User: The target is an SCP2 sterol-binding domain-containing protein from Aquidulcibacter sp., possibly just one domain of it. The site is a mostly helical surface with some loop and strand, and the binder is a nanobody.

Target sequence: MAYRRNTIASVPFASLEWGKALMERLNLNTAYARLAATWQGAVLFQDTETCRFLWLDIYEGKCRDVAAWTSTGDPATRDAPFVFRARTAVWRRLCEGTLHPTTALATRQLKVTGNMLQVMRYAQATVAMVKSAQEVSTSWT

Starting nanobody: QVQLVESGGGLVQAGGSLRLSCAASGSKPRIFIYGWYRQAPGKQRELVAAIFSRGMTDYADSVKGRFTLSRDNAKNTVYLQMNSLKPEDTAVYYCNVLADDPYWGQGTQVTVSS

Folding the sequences together gives this model.
């Protein structure tokens, strides 16, 4: 009989459960709180291959709410002032730590709709957020 | 492993111009995003201009139309042309490069006298 271990179940990337796990990790991340202290506005993450959307209500270093959905249509820009778009493999590499977020932005593997100066200003907050995402047990199916 | 050398700061009368440069050297910088920050005494450091690897630029409202950021990819150098300088532009100006980690120069003083 094979040995079995109790493990924390992985959750699908950008699912509501994944978003709630990320919110918990972000709200415990003191580096993120400091780096994002002046940020006001929702952030939308889009996986362009699975058509999954994850919406984060980010306000002054805290994630206050999350929503997740699937849609074949493009999101309205009024839903979030900043939309980050990437293919599944790019999201996976970011979450696995094999692609740095600033490299992804500079090479356009991670595409952004929004104010570019704000992207530059908050690049280190983005790095800290990705570190929190790397702590979530994620499935890629 | 990236070294940044800023130059071009100094004392100038209001209405004058300065051109700051930031030369990046060291190990193999692949893709850089350059930013210019400034910090006046007693104030928070603020980002005033940024340039991405493909030449896209953006500027803070306080400097739009007066400052122009450009890059020379062959020399790994960015230039900040500052025109119509005001006493409010007096600050230490820092070049910042974003790669995997941020890299900062030591800063160059710009002083605008009335």
């Amino acid at each position: 009989m094979a040995y079995r271990r109790n493990t924390i179940a992985s959750v699908p990337f950008a699912s509501l459960e994944w978003g709630k796990a990320l919110m918990e990790r972000l709200n415990l991340n003191t580096a993120y709180a400091r780096l994002a202290a002046t940020w006001q506005g929702a952030v939308l993450f889009q996986d362009t291959e699975t058509c999954r959307f994850l919406w984060l209500d980010i306000y002054e270093g805290k994630c206050r709410d999350v929503a997740a959905w699937t849609s074949t249509g493009d999101p309205a820009t009024r839903d979030a002032p900043f939309v980050f778009r990437a293919r599944t493999a790019v999201w996976r590499r970011l979450c696995e730590g094999t692609l740095h977020p600033t490299t992804a932005l500079a090479t356009r593997q991670l595409k952004v709709t929004g104010n570019m100066l704000q992207v530059m200003r908050y690049a280190q907050a983005t790095v800290a957020m990705v570190k929190s995402a790397q702590e979530v047990s994620t499935s890629w199916t | 492993q990236v070294q940044l050398v800023e130059s071009g700061g100094g004392l100038v009368q209001a209405g004058g111009s300065l051109r700051l440069s930031c030369a990046a050297s060291g190990s193999k910088p692949r893709i850089f995003i350059y930013g210019w920050y400034r910090q006046a005494p007693g104030k928070q450091r603020e980002l005033v201009a940024a340039i991405f690897s493909r030449g896209m630029t953006d500027y803070a409202d306080s400097v739009k139309g007066r400052f122009t950021l450009s890059r020379d990819n062959a020399k790994n150098t960015v230039y900040l042309q500052m025109n119509s300088l005001k006493p409010e532009d007096t600050a230490v100006y820092y070049c910042n490069v974003l790669a995997d980690d941020p890299y900062w120069g030591q800063g160059t003083q710009v002083t605008v006298s009335s």

How should I read the comparisons?

Reply: None of these binders has been made or assayed, so every structure and binding effect is a prediction. Each variant is built on the baseline, the best design so far, and compared with it. Swaps are always in the binder, and numbering is sequential along each chain, with no antibody scheme.

User: Start with p.Leu98Phe and p.Asp100Asn in CDR3. Leu98 rests against the target's Met120, while Asp100 only grazes its His100, Thr102 and Thr103. Is the predicted result a stronger binder, a weaker binder or no change?

Reply: A much weaker binder, as predicted, with no reliable placement on the target. The phenyl ring may be too bulky, or the lost charge may matter, but the pair doesn't separate these possibilities. The starting design stays the baseline.

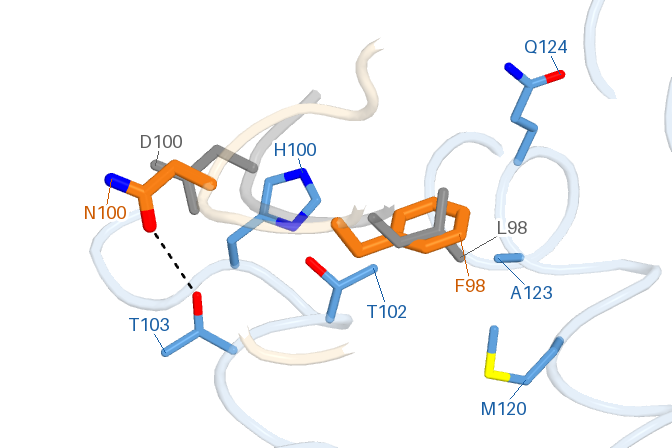
The swaps p.Leu98Phe and p.Asp100Asn near target His100, Thr102, Thr103 and Met120, with old side chains gray, new ones orange and target residues blue. Only one of the repeated predictions is pictured each time, with dashes for its possible hydrogen bonds; the discussion ignores those that don't recur across predictions.

User: Take p.Gly35Ala in CDR1 with p.Asp58Thr in CDR2. Gly35 just brushes the target's Met120, and Asp58 lies against its Met116 and Leu117. Say whether the pair raises predicted binding.

Reply: It doesn't; it lowers it sharply, and the model finds no convincing pose. Alanine adds a methyl where there may be little room, and threonine replaces a carboxylate with a branched, neutral group. Either could be responsible, and neither is kept.

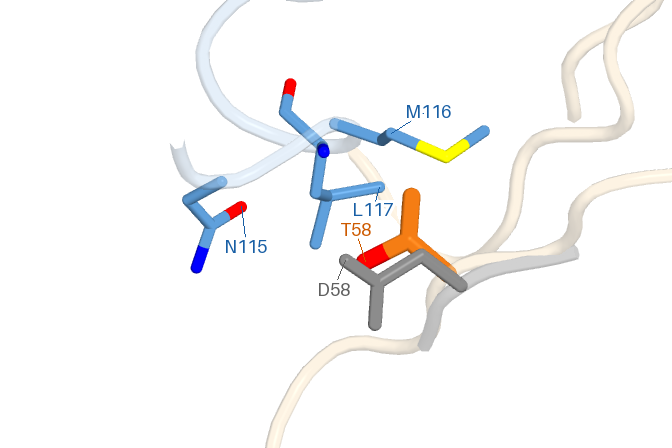
The swap p.Asp58Thr, laid onto the baseline's pose, beside target Asn115, Met116 and Leu117.

User: Now p.Asp100Glu alone, at the CDR3 position that skims the target's His100, Thr102 and Thr103. Is this variant expected to bind less well than the baseline?

Reply: No, it is predicted to bind better. Glu100 settles against the target's His100 and forms a hydrogen bond with its Thr103. The extra methylene probably lets the same acidic group reach partners that aspartate hardly reaches. This becomes the baseline.

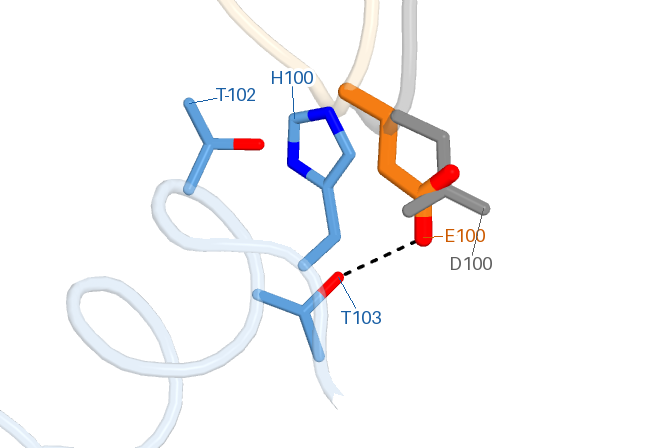
The swap p.Asp100Glu with target His100, Thr102 and Thr103.

User: Asn96 in CDR3 sits against the target's Met120. Is it correct that p.Asn96Gly outperforms the baseline in the predictions?

Reply: Incorrect; it underperforms by a wide margin and has no dependable pose. Glycine removes the side chain touching that methionine and makes the backbone more flexible, which could loosen both the contact and the base of the loop. Asn96 stays.

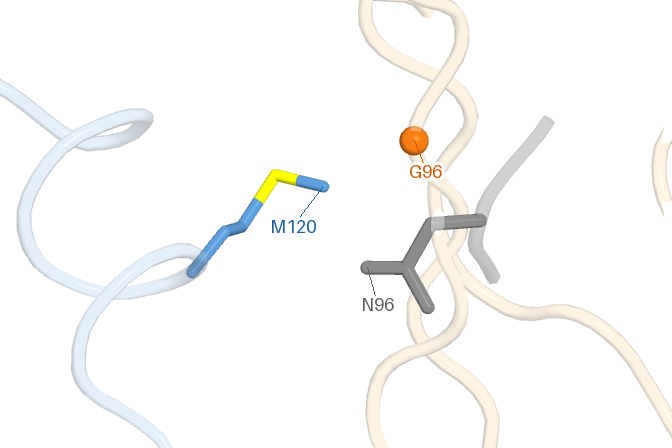
The swap p.Asn96Gly next to target Met120.

User: In this baseline, Leu98 contacts the target's Thr102 and Ala123. What verdict would you give p.Leu98Arg?

Reply: Unfavourable; predicted binding drops steeply, and the binding mode is unresolved. Arginine is long and positively charged, so it plausibly fits poorly beside these small, neutral residues, with the target's Arg121 also in the neighbourhood. The baseline is unchanged.

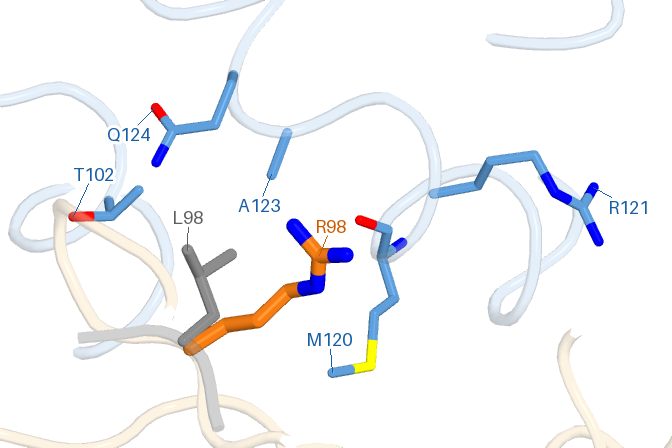
The swap p.Leu98Arg, laid onto the baseline's pose, among target Thr102, Met120, Arg121, Ala123 and Gln124.

User: Combine p.Ile33Arg in CDR1 with p.Leu98Phe. Ile33 nestles against the target's Val119 and Met120, and Leu98 against its Thr102 and Ala123. What is the predicted binding consequence?

Reply: Decline. It is a large one, with no trustworthy pose. Arginine would bring a charge into a hydrophobic contact, while phenylalanine adds bulk. Both variants containing Phe98 fare badly, but each has a second swap, so the blame is uncertain. The pair is dropped.

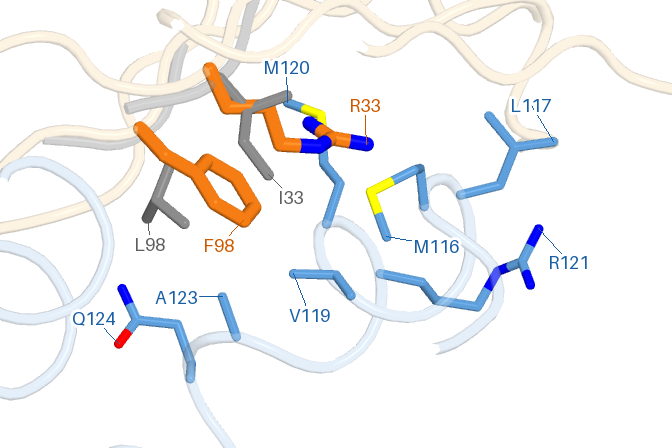
The swaps p.Ile33Arg and p.Leu98Phe, laid onto the baseline's pose, near target Val119, Met120 and Ala123.

User: Next are p.Arg30Tyr in CDR1 and p.Asp101Lys in CDR3. Arg30 leans on the target's Ala106 and Thr107; Asp101 has no lasting contact. Which bin does the prediction fall in: stronger, weaker or no change?

Reply: Weaker, by a lot, and the nanobody can't be placed with confidence. A rigid ring may not suit position 30, or reversing the charge at 101 may disturb CDR3 indirectly. The contacts don't settle it, and neither swap carries forward.

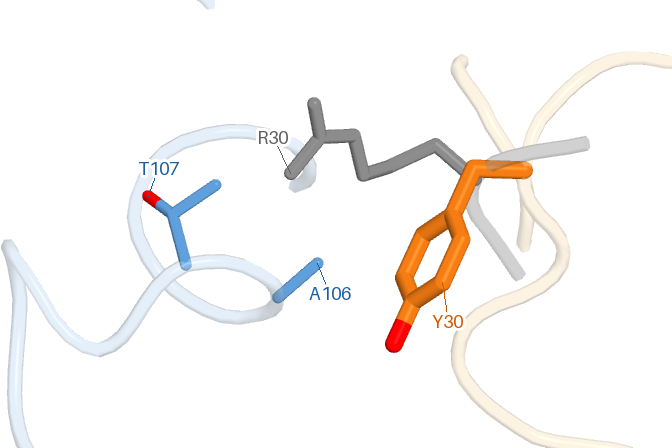
The swap p.Arg30Tyr beside target Ala106 and Thr107.

User: Asp58 still lies along the target's Met116 and Leu117. Say whether p.Asp58Asn, on its own, raises computed binding.

Reply: It doesn't; computed binding falls a long way, leaving no credible pose. Asparagine is nearly the same size as aspartate, which suggests that the carboxylate's charge or its hydrogen-bond accepting pattern matters here. That would also fit the result with Thr58. Asp58 is retained.

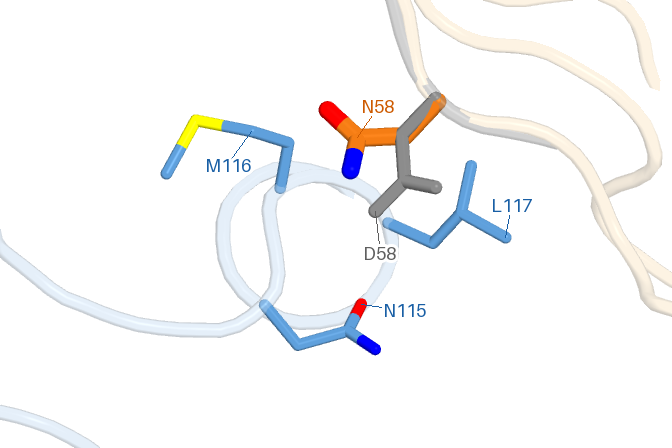
The swap p.Asp58Asn, laid onto the baseline's pose, with target Asn115, Met116 and Leu117.

User: Consider p.Arg30Pro with p.Met56Arg in CDR2. Arg30 contacts the target's Ala106 and Thr107, and Met56 makes only glancing contact with its Met116. Does the model have this variant binding less well than the baseline?

Reply: No, it has it binding far better. Pro30 sits against the target's Thr103 and Ala106, and Arg56 lies along its Met116. Elsewhere, the binder's Ala50 gains contact with target Met116 and Leu117, and Asp58 trades Leu117 for Asn115, while Phe52 loses Val119.

Proline may stiffen CDR1, and arginine's long hydrocarbon stem may cover the methionine more fully. The credit can't be divided, and both enter the new baseline.

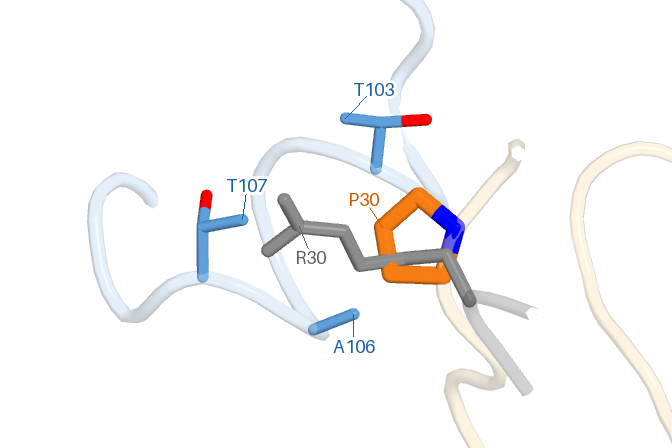
The swap p.Arg30Pro with target Thr103, Ala106 and Thr107.

User: Try p.Pro30Lys, p.Ala50Pro, p.Ser53Thr and p.Arg54Thr together. On the target, Pro30 touches Thr103 and Ala106, and Ala50 touches Met116, Leu117 and Met120. Ser53 grazes Ala106, and Arg54 lies against the like-charged Arg108. Is it correct that this variant is predicted to outperform the baseline?

Reply: Incorrect; it underperforms badly, with no settled pose. Any relief from separating the arginines is apparently outweighed. Proline at 50 could distort a strand facing the hydrophobic patch, and lysine at 30 gives up a rigid ring, but no swap is isolated. All are discarded.

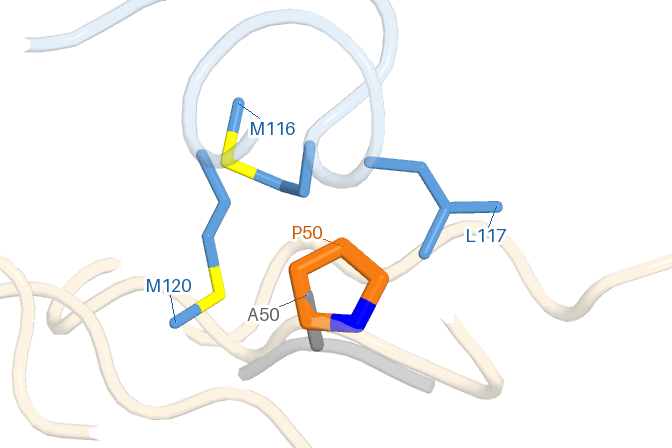
The swap p.Ala50Pro, laid onto the baseline's pose, facing target Met116, Leu117 and Met120.

User: Here are p.Asp58Gln, p.Tyr59Leu, p.Asn96Glu and p.Val97Arg. Asp58 now contacts the target's Asn115 and Met116 and hydrogen-bonds to the Met116 backbone. Asn96 meets target Met120, while Tyr59 and Val97 lightly brush Leu117 and Met120, respectively. What is the verdict?

Reply: Unfavourable; expected binding goes far down, and the pose is uncertain. The variant removes the carboxylate at 58 and introduces charges near the target's Met120. Either might be costly, though the individual effects are unknown. The baseline holds.

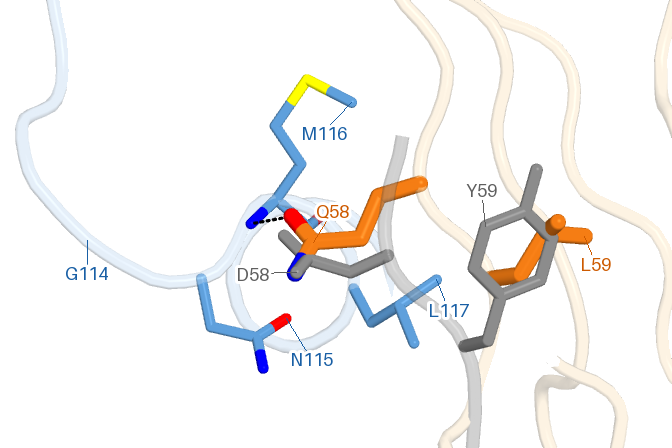
The swaps p.Asp58Gln and p.Tyr59Leu near target Gly114, Asn115, Met116 and Leu117.

User: In the present baseline, Leu98 is against the target's Met120. Give a verdict on the modelled binding consequence of p.Leu98Asn.

Reply: Improvement. Asn98 contacts the target's Ala123 and forms a hydrogen bond with its Gln124. The binder's Phe32 shifts from target Val119 to Ala123, Ile33 picks up Val119, and Phe52 reaches Val112.

A compact, neutral, polar residue seems to suit this spot and may let its neighbours settle, consistent with the poor showing of variants carrying the larger arginine or phenylalanine. Asn98 joins the baseline.

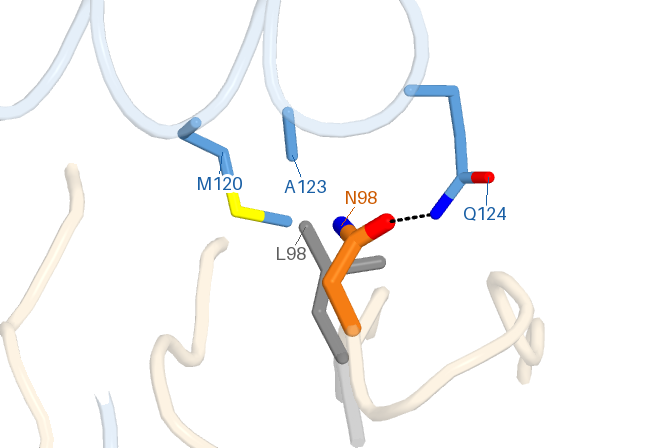
The swap p.Leu98Asn with target Met120, Ala123 and Gln124.

User: Now p.Lys28Thr, p.Pro29Phe, p.Arg54Asp and p.Pro102Asp. Lys28 has no consistent target contact, and Pro29 skims the target's Thr103. Arg54 rests against target Arg108, and the binder's Pro102 against target Gln124. Stronger, weaker or no change?

Reply: A stronger binder, by prediction. Asp54 keeps the contact with the target's Arg108, while Thr28, Phe29 and Asp102 make no sustained contact. The binder's Pro30 trades target Ala106 for Thr102, Tyr37 gains Met120, and Phe52 exchanges Leu105 for Val119. Asn98 loses Ala123.

Putting a negative charge in place of a positive one beside the target's Arg108 is a plausible reason, but no variant tests it alone. The whole set passes into the baseline.

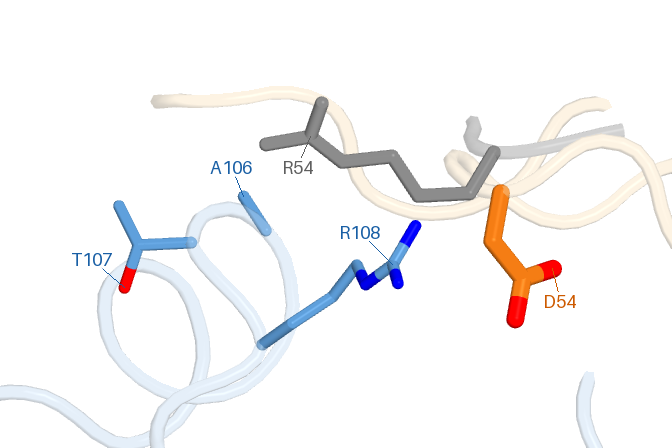
The swap p.Arg54Asp beside target Ala106, Thr107 and Arg108.

User: Take p.Phe32Leu, p.Gly35Asp, p.Ser53Arg and p.Asp54Ser. Phe32 spans the target's Thr102, Leu105, Ala106 and Ala123, and Gly35 grazes its Met120. Ser53 lightly touches target Leu105, Ala106 and Arg108, and Asp54 contacts that arginine. Does this raise predicted binding?

Reply: It doesn't; it lowers it greatly, and no clear pose emerges. Leucine offers less surface than the aromatic ring, Asp35 puts a charge near the target's Met120, and the CDR2 swaps make the surroundings of target Arg108 more positive. Any of these could contribute, and none is adopted.

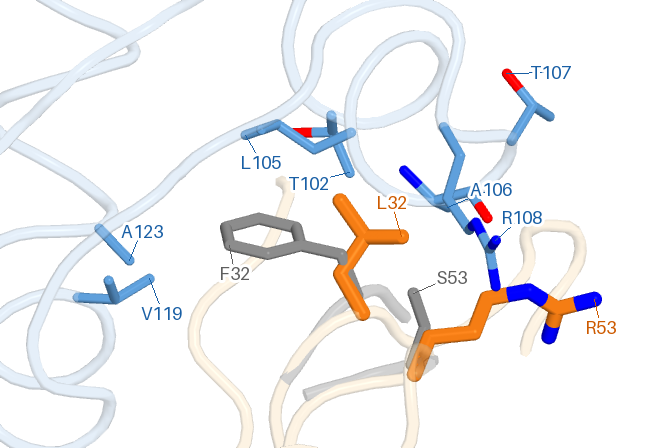
The swaps p.Phe32Leu and p.Ser53Arg, laid onto the baseline's pose, near target Thr102, Leu105, Ala106, Arg108 and Ala123.

User: Ala50 tucks against the target's Met116, Leu117 and Met120. Is p.Ala50Lys predicted to bind less well than the baseline?

Reply: Yes, much less well, with no reliable docking position. A methyl group seems to fit this close hydrophobic space, where lysine would probably crowd its neighbours and bury a charge. Ala50 stays.

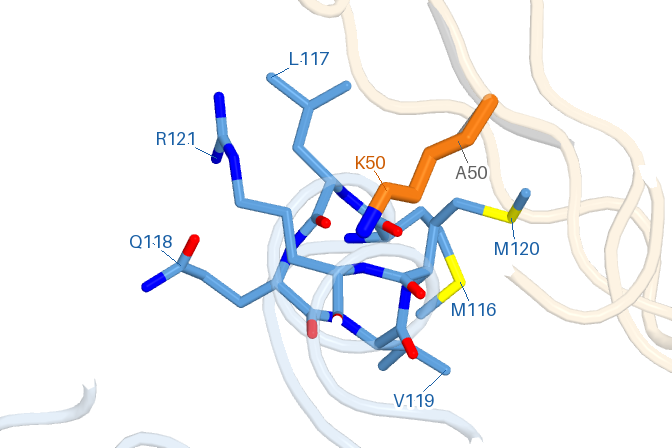
The swap p.Ala50Lys, laid onto the baseline's pose, facing target Met116, Leu117, Met120 and Arg121.

User: Which design is best overall?

Reply: The standing baseline, which carries p.Lys28Thr, p.Pro29Phe, p.Arg30Pro, p.Arg54Asp, p.Met56Arg, p.Leu98Asn, p.Asp100Glu and p.Pro102Asp. It is predicted to bind far better than the start, and its interface is modelled with confidence.

Its sequence is: QVQLVESGGGLVQAGGSLRLSCAASGSTFPIFIYGWYRQAPGKQRELVAAIFSDGRTDYADSVKGRFTLSRDNAKNTVYLQMNSLKPEDTAVYYCNVNAEDDYWGQGTQVTVSS

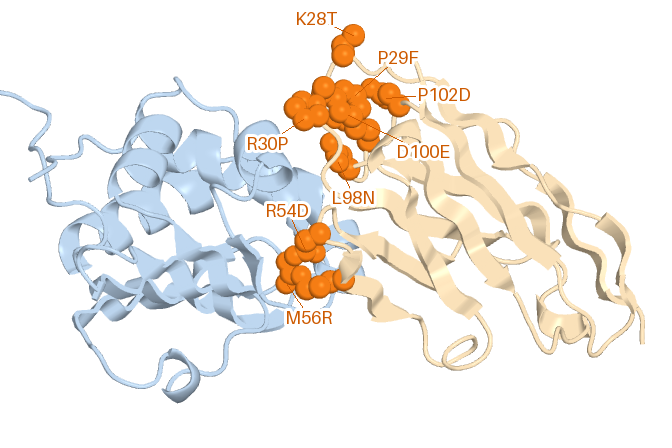
The whole final complex, with the target pale blue, the binder pale orange and side chains that differ from the start as orange spheres.

User: So what does this target want from a binder?

Reply: The predictions favor close, uncharged cover for the target's hydrophobic patch of Met116, Leu117, Val119 and Met120. The binder's Ile33, Tyr37, Leu47, Ala50, Phe52, Asn96 and Ala99 supply it, with position 50 small and position 96 keeping its side chain. Alongside, aromatic Phe32 and compact Pro30 meet the helix bearing target Thr102.

Around that core, they favor well-placed polar groups. The binder's Asp58 hydrogen-bonds to the backbone of target Met116, Arg56 to the backbone of target Val112, and Asn98, through its own backbone, to target Gln124. Asp54 faces target Arg108, though its support, like that for Pro30 and Arg56, comes from combined swaps. Glutamate is preferred to aspartate at binder position 100, although it is not among the final model's main contacts.

They disfavor lysine at 50, glycine at 96, arginine at 98 and even a similar-sized neutral replacement for Asp58. Less certainly, they argue against an aromatic ring at 98, charges at 33, 35 or 96, and more positive charge beside the target's Arg108.